User: The target is a GNAT family N-acetyltransferase: MHGVTRVEDDAERADALDVRYAVFVDEQGVPEDVEVDEHEADATHYVAYVDGNPVGAARYREHDDETVKVERVAVRESHRGEGWGAHLMDAVETDAREAGYERAVLHAQTPVVGFYEARGYEVIGETFEEAGIPHVEMAKPL

The starting binder is a nanobody: EVQLVESGGGLVQAGGSLRLSCVASGITVDGAVMAWYRQPPGNERDWVATIITKRIFYADSVKGRFTVSRDNAKNTLYLQMNSLEPEDTATYYCWDISRNIWGQGTLVTVSS

The predicted pose of the binder on its target:
Amino acid sequence: MHGVTRVEDDAERADALDVRYAVFVDEQGVPEDVEVDEHEADATHYVAYVDGNPVGAARYREHDDETVKVERVAVRESHRGEGWGAHLMDAVETDAREAGYERAVLHAQTPVVGFYEARGYEVIGETFEEAGIPHVEMAKPL
Amino acid sequence: EVQLVESGGGLVQAGGSLRLSCVASGITVDGAVMAWYRQPPGNERDWVATIITKRIFYADSVKGRFTVSRDNAKNTLYLQMNSLEPEDTATYYCWDISRNIWGQGTLVTVSS
């Protein structure tokens, strides 16, 4: 397995969550009860593989009739800088567009705002804290 | 229908041990992403542990004292609780994260 896939079974779901726990809970100190929330079952999930090993994850959910919320974008430290964040975002944006959504929104951690700006996202609000980490809200037409 | 049923709660003295069980039906615990949470009296639910495949993540407050395991033959998730303290008093729940299904809980009371 190599590349990004939409989660379709329990094994892929576990792989996506393993990445998110490693990045958000272990590395960043996000409380587990914040990281795993009520949207977990309703969201569409993605996992990235390198030679069968999960290295990245993302999810999106409906925000409103026209808008998806992109969340939980994570890449294992060992594979950062290799384009996996972009591959995950490509999969999310493609699927959301095909599903008929016209807009994507997300809360970007402030150090990675440039990554989303390079993809055409624009900041649409002021800095705020979420799980003790500074964020800004960003949006992009799909 | 997916159901989770916790058992094994009860009254135990400080320093004691207790093993909780979460019996699943409608899903196989092997490969499921599952967690233990607890709700102390008058407080919000607190995370205890999560099992993802064979990796297990523990809250700092229980590391070294609590152990999660699976018995696939009995389709059961276990929480082994050792060196219990009065602050471990709570109703304990198991949770299937992917399906957002909770058990009804089992009460653990740790006396001084």

Where do they meet?

Expert: On a largely helical, acidic face of the target. Its A14, L17, Y21, V25 and loop residue V36 offer nonpolar surface, among the charges of D10, R13, D18, D26, E32, D33 and E40. Numbering is sequential along each chain and follows no antibody scheme. All structures and binding outcomes here are computed estimates, and none has been measured.

User: Binder R55, in CDR2, forms a salt bridge with target D18 but lies near target R76, and binder F57 rests on target Y21. How would binding shift with R55W/F57Y?

Expert: It would likely weaken sharply, so the starting design remains the reference. No reliable pose emerges. Losing a positive charge on this acidic face may be costly, though the two mutations are not separated.

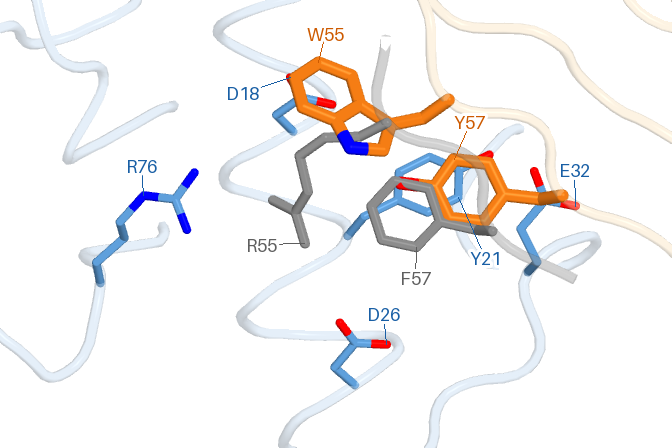
R55W/F57Y near target D18, Y21, D26 and R76, with old side chains gray, new ones orange and target residues blue. Dashes in these pictures mark polar contacts in a single prediction; the text counts only contacts that most of the models share.

User: Binder T50 hydrogen-bonds to target Y21, binder I52 lies against target A14, L17, D18 and Y21, and I97 in CDR3 meets target V36. Does T50S/I52V/I97Y favour or disfavour binding?

Expert: It strongly disfavours predicted binding, and the new contacts are uncertain. Trimming two CDR2 side chains may loosen the packing, while tyrosine may fit poorly beside target V36.

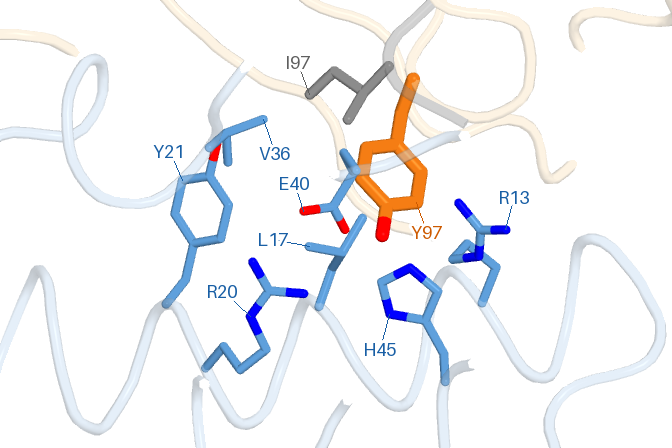
I97Y overlaid on the reference pose, near target L17, Y21, V36 and E40.

User: Binder N100 grazes target E38 and A41, while binder T50 and I97 touch target Y21 and V36. Does T50K/I97K/N100R improve complementarity?

Expert: No, modelled binding worsens greatly, with no dependable placement. Positive charge might seem suited to an acidic target, but both lysines replace residues that meet largely nonpolar surface, where burying a charge is probably expensive.

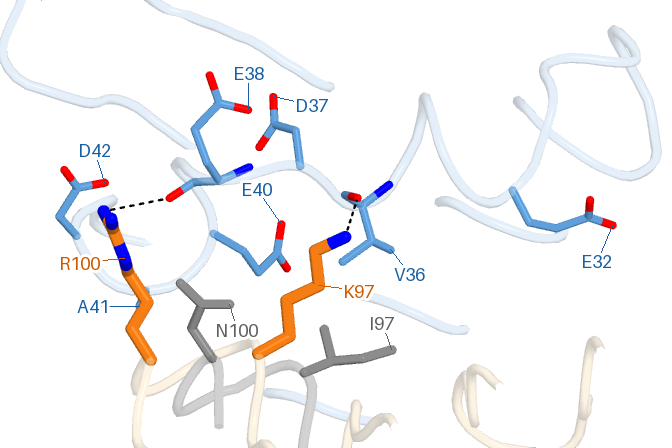
I97K/N100R near target V36, E38, E40 and A41.

User: Binder S98, in CDR3, lies against target R13, and binder R55 and F57 meet target D18 and Y21. Characterise the effect of R55N/F57W/S98D.

Expert: Very unfavourable: predicted binding suffers and the pose is unresolved. Aspartate could in principle pair with target R13, but removing an arginine and adding an acid may make the acidic face repel the binder.

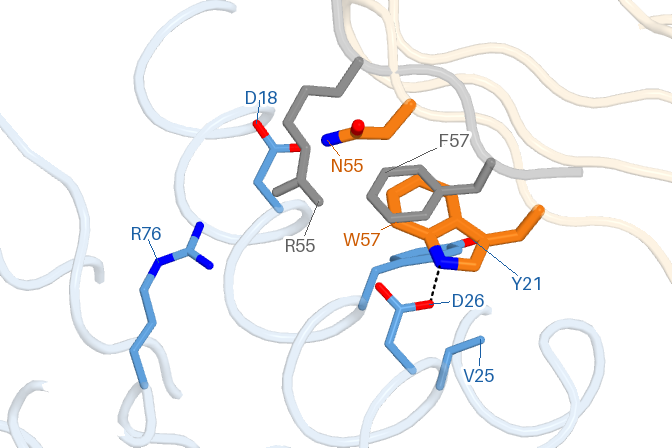
R55N/F57W near target D18, Y21, V25 and D26.

User: I52F/R55E alters the isoleucine over target L17 and Y21 and the arginine paired with target D18. Does it push affinity up or down?

Expert: Far down, by prediction, leaving no trustworthy contacts. Glutamate would put like charges together at target D18, and phenylalanine may be too large to sit against the helix.

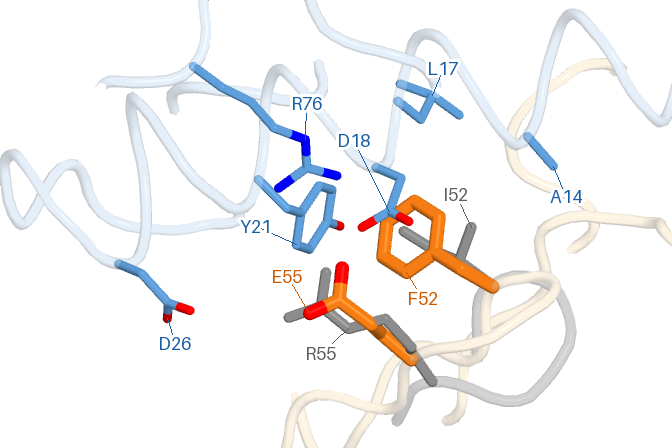
I52F/R55E near target A14, L17, D18 and Y21.

User: I only have budget for designs that improve binding. Binder R99 forms a salt bridge with target D10, and binder I52 and I97 cover nonpolar patches around target L17 and V36. Does I52T/I97L/R99Q qualify?

Expert: It doesn't; expected binding drops steeply. The geometry is unclear, but glutamine cannot keep the ion pair, and threonine brings a hydroxyl to a mostly nonpolar contact. Either could contribute.

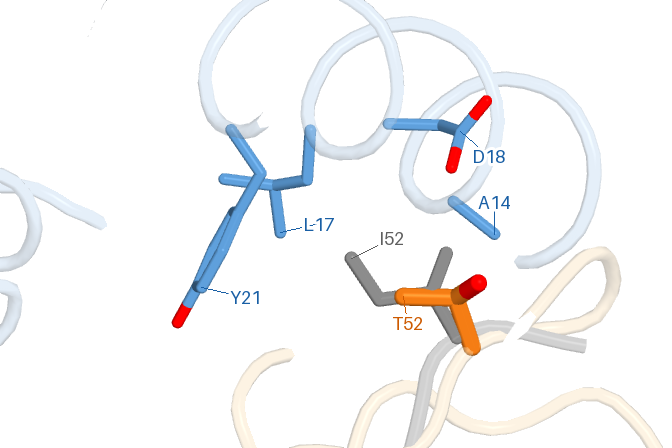
I52T overlaid on the reference pose, near target A14, L17, D18 and Y21.

User: G31, in CDR1, only brushes target D10 and A14, while binder S98 and R99 engage target R13 and D10. How would binding shift with G31P/S98D/R99Y?

Expert: It would probably weaken a great deal, and no clear pose forms. The binder loses its charged partner for target D10 and gains an acid nearby, a plausible penalty. Proline may also strain CDR1.

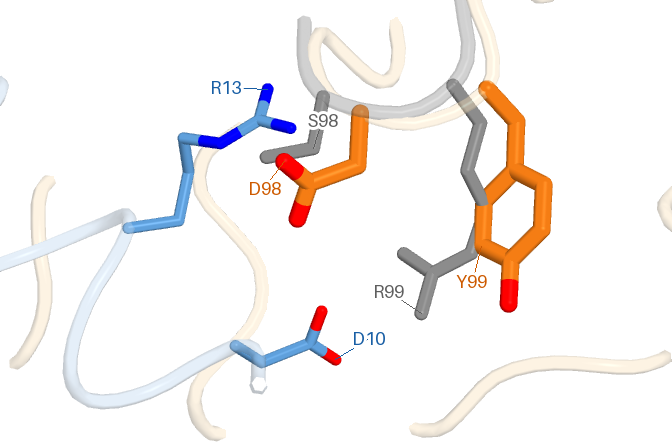
S98D/R99Y overlaid on the reference pose, near target D10 and R13.

User: V33, in CDR1, sits on target A14 and L17, and binder I97 on target V36. Comment on whether V33P/I97L favours binding.

Expert: It disfavours predicted binding, and the placement is uncertain. Both replacements are nonpolar, so shape may be the issue: each removes a beta-branched residue, and proline also removes a backbone hydrogen-bond donor.

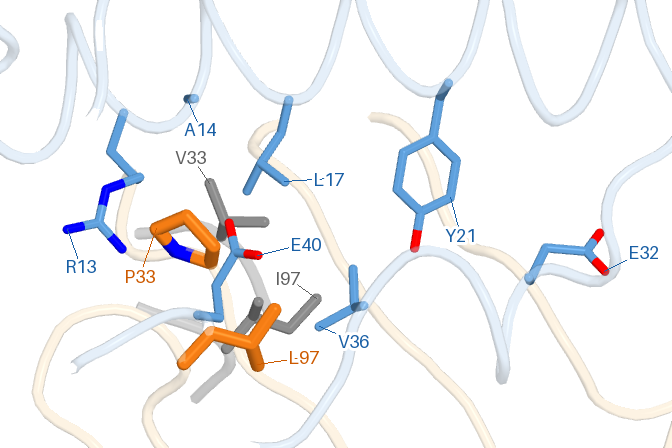
V33P/I97L near target A14, L17 and V36.

User: Does G31R/S98R improve complementarity, where the glycine skims target D10 and A14 and the serine meets target R13?

Expert: No, computed binding is much worse, without a settled pose. Although target D10 offers a partner, two long cationic side chains may crowd this end of the site and repel target R13.

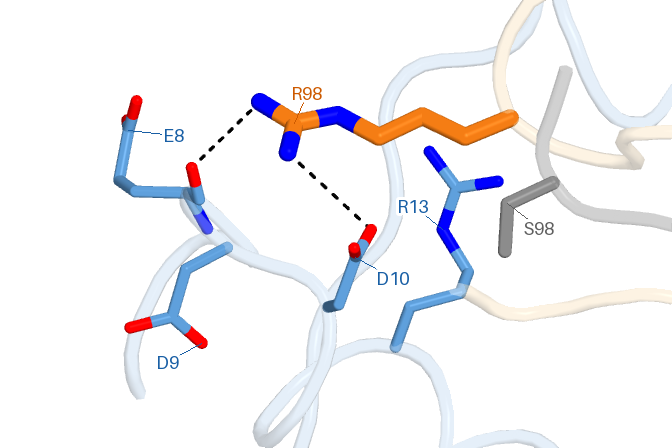
S98R near target E8, D9, D10 and R13.

User: Characterise G31D/V33I/S98V. The old residues all face the target helix that carries D10, R13, A14 and L17.

Expert: Neutral: predicted binding is about the same, and the reference stands. Binder D31 finds no stable partner, I33 touches target D10, R13 and A14, and binder V98 leans on target R13. Binder T50 leaves target Y21, and framework Y37 loses its hydrogen bond to target E32. New packing may offset those losses.

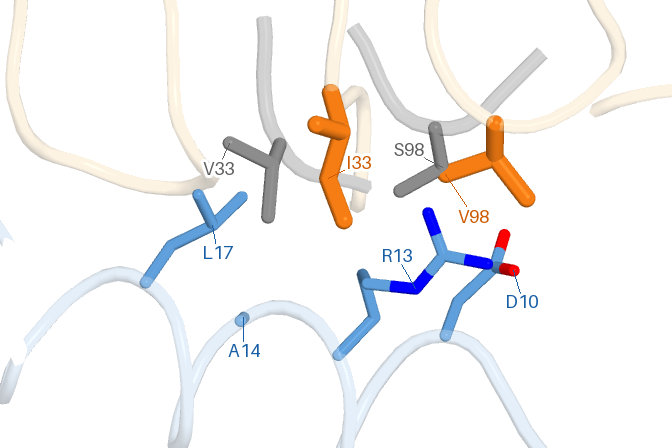
V33I/S98V near target D10, R13, A14 and L17.

User: With binder V33 on target A14 and L17, and binder F57 on target Y21, does V33M/F57Y push affinity up or down?

Expert: Down, in the prediction, with contacts too uncertain to read. Long, flexible methionine may suit the helix less well than a compact branched residue, though its effect is not isolated.

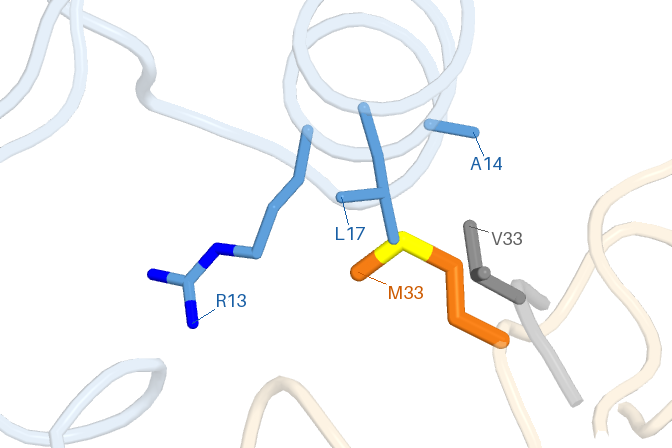
V33M near target R13, A14 and L17.

User: V33I/S98Y changes the valine on target A14 and L17 and the serine beside target R13. Does it qualify for my budget?

Expert: It doesn't; modelled binding is essentially flat. Binder I33 meets target R13, A14 and L17, while binder Y98 reaches target R13, L17 and H45 and hydrogen-bonds to target E40. Binder W47 and F57 gain contact with target D33 and E32, respectively. However, binder T50 parts from target Y21 and binder Y37 loses its bond to target E32, so gains and losses may cancel.

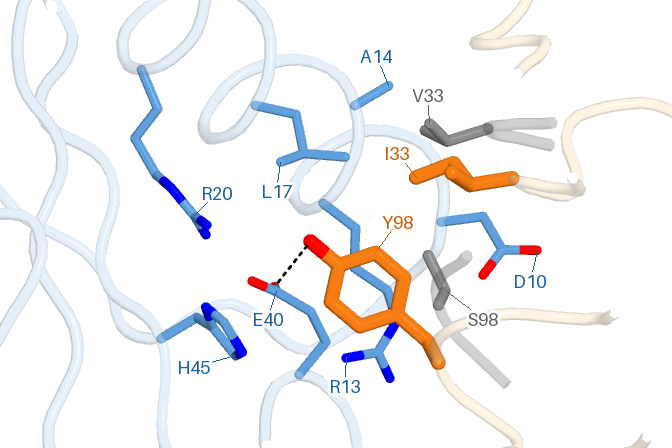
V33I/S98Y near target R13, A14, L17, E40 and H45.

User: Binder G31 lightly contacts target D10 and A14, and binder F57 and S98 rest on target Y21 and R13. How would binding shift with G31V/F57Y/S98T?

Expert: It would probably strengthen, and this design becomes the reference. Binder V31 settles against target D10. Binder Y57 spans target Y21, V25 and D26, hydrogen-bonding to the last, and binder T98 adds a backbone hydrogen bond with target R13. Binder T53 replaces I52 at target A14, and the hydrogen bonds from binder Y37 and T50 disappear.

Valine may supply packing that glycine cannot, and the new polar contacts may help, but no mutation earns sole credit.

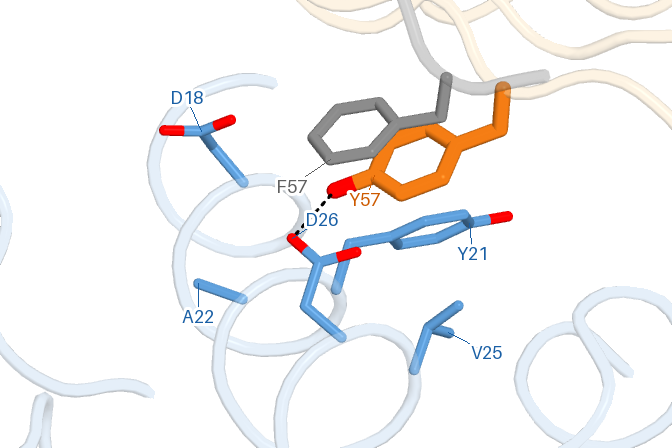
F57Y near target Y21, V25 and D26.

User: In this reference, binder Y57 bonds to target D26 and binder N100 just reaches target A41. Does Y57F/N100R favour or disfavour binding?

Expert: It heavily disfavours predicted binding, and no convincing pose remains. Phenylalanine lacks the hydroxyl for that bond, and arginine may disturb CDR3, but the contacts cannot tell us which matters.

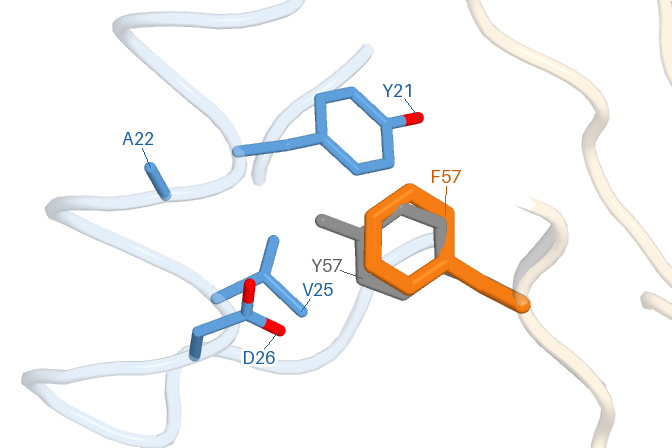
Y57F overlaid on the reference pose, near target Y21, V25 and D26.

User: Binder W95 and I97 both press against target V36. Does W95M/I97Q improve complementarity?

Expert: No, expected binding worsens severely, and the arrangement is undetermined. Replacing a broad ring and a branched hydrocarbon with flexible side chains, one of them polar, probably undoes the nonpolar cover over target V36.

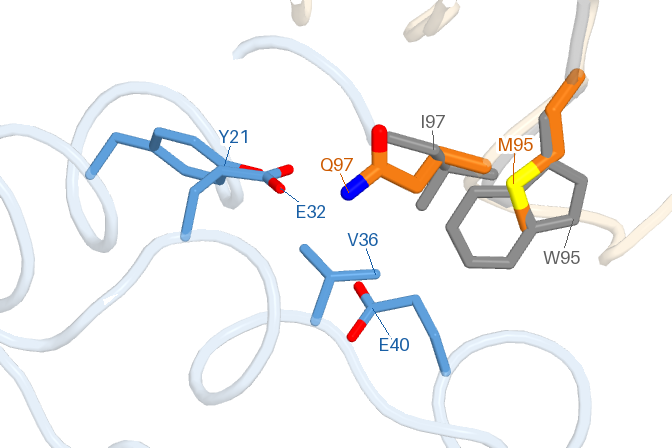
W95M/I97Q overlaid on the reference pose, near target Y21, E32, V36 and E40.

User: Binder Y57 contacts target Y21, V25 and D26, and binder T98 engages target R13. Characterise the effect of Y57G/T98S.

Expert: Favourable: predicted binding improves, making this the reference. Binder G57 only grazes target E32, and binder S98 hydrogen-bonds to target R13. Binder I52 takes target A14 back from binder T53 and leaves target D18, while binder R55 now lies against target Y21.

Removing the ring may give that arginine room, although the serine could also contribute. The tyrosine's bond to target D26 appears dispensable, which casts some suspicion on N100R in Y57F/N100R.

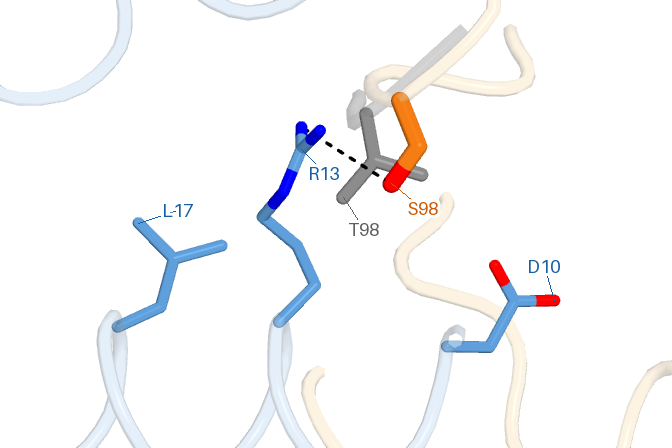
T98S near target D10, R13 and L17.

User: Binder R55 now rests on target Y21 and forms salt bridges with target D26 and E32. Binder T50 scarcely reaches target Y21, and binder S98 bonds to target R13. Does T50D/R55K/S98N push affinity up or down?

Expert: Far down, as modelled, with no credible pose, so the reference holds. Lysine keeps the charge but lacks arginine's flat, multi-donor head, which may be needed to engage both acids. The added aspartate could also be repelled, and the asparagine's share is unknown.

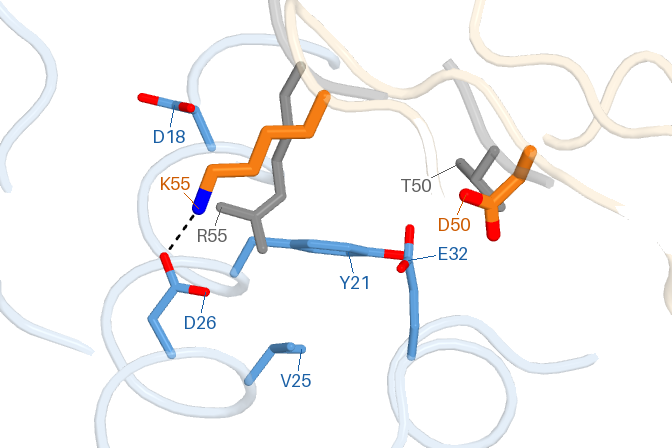
T50D/R55K near target D18, Y21, D26 and E32.

User: Which design is best overall?

Expert: The one produced by Y57G/T98S: EVQLVESGGGLVQAGGSLRLSCVASGITVDVAVMAWYRQPPGNERDWVATIITKRIGYADSVKGRFTVSRDNAKNTLYLQMNSLEPEDTATYYCWDISRNIWGQGTLVTVSS

It differs from the start only by G31V/F57G, since position 98 returns to serine. Its predicted binding is far better than the start's, with moderate confidence in the modelled interface.

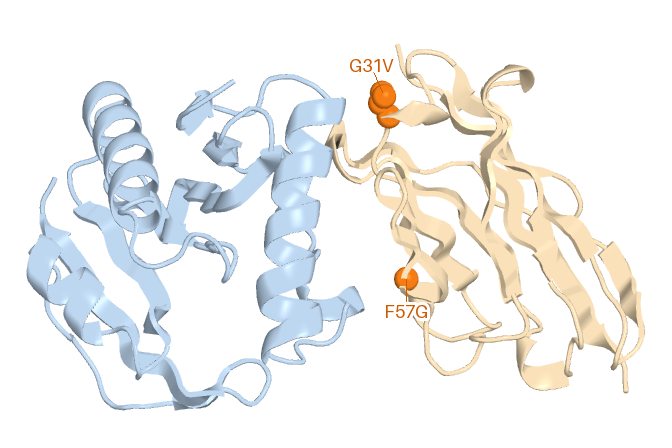
The whole final complex, with the target pale blue, the binder pale orange and the G31V/F57G changes as orange spheres.

User: What does this target want from a binder?

Expert: The predictions favour a nonpolar centre with well-placed arginines at its edges. Compact, branched binder V33 and I52 cover target A14 and L17, with isoleucine also tolerated at 33. Binder W95 and I97 cover target V36, and framework W47 lies against target E32 and D33. Binder R99 pairs with target D10, and binder R55 with target D26 and E32 while resting on target Y21.

They also favour valine at binder 31 and a small hydroxyl residue at 98, facing target R13, though valine and tyrosine at 98 appear in neutral designs. Binder 57 needs no ring, and glycine there may free its neighbour R55.

Designs that replace either arginine, alter binder 50, 52, 95 or 97, or put proline in CDR1 all have weaker predicted binding, as do those adding positive charge at new positions. These mutations come in combinations, so treat each as a risk whose individual cost is unknown.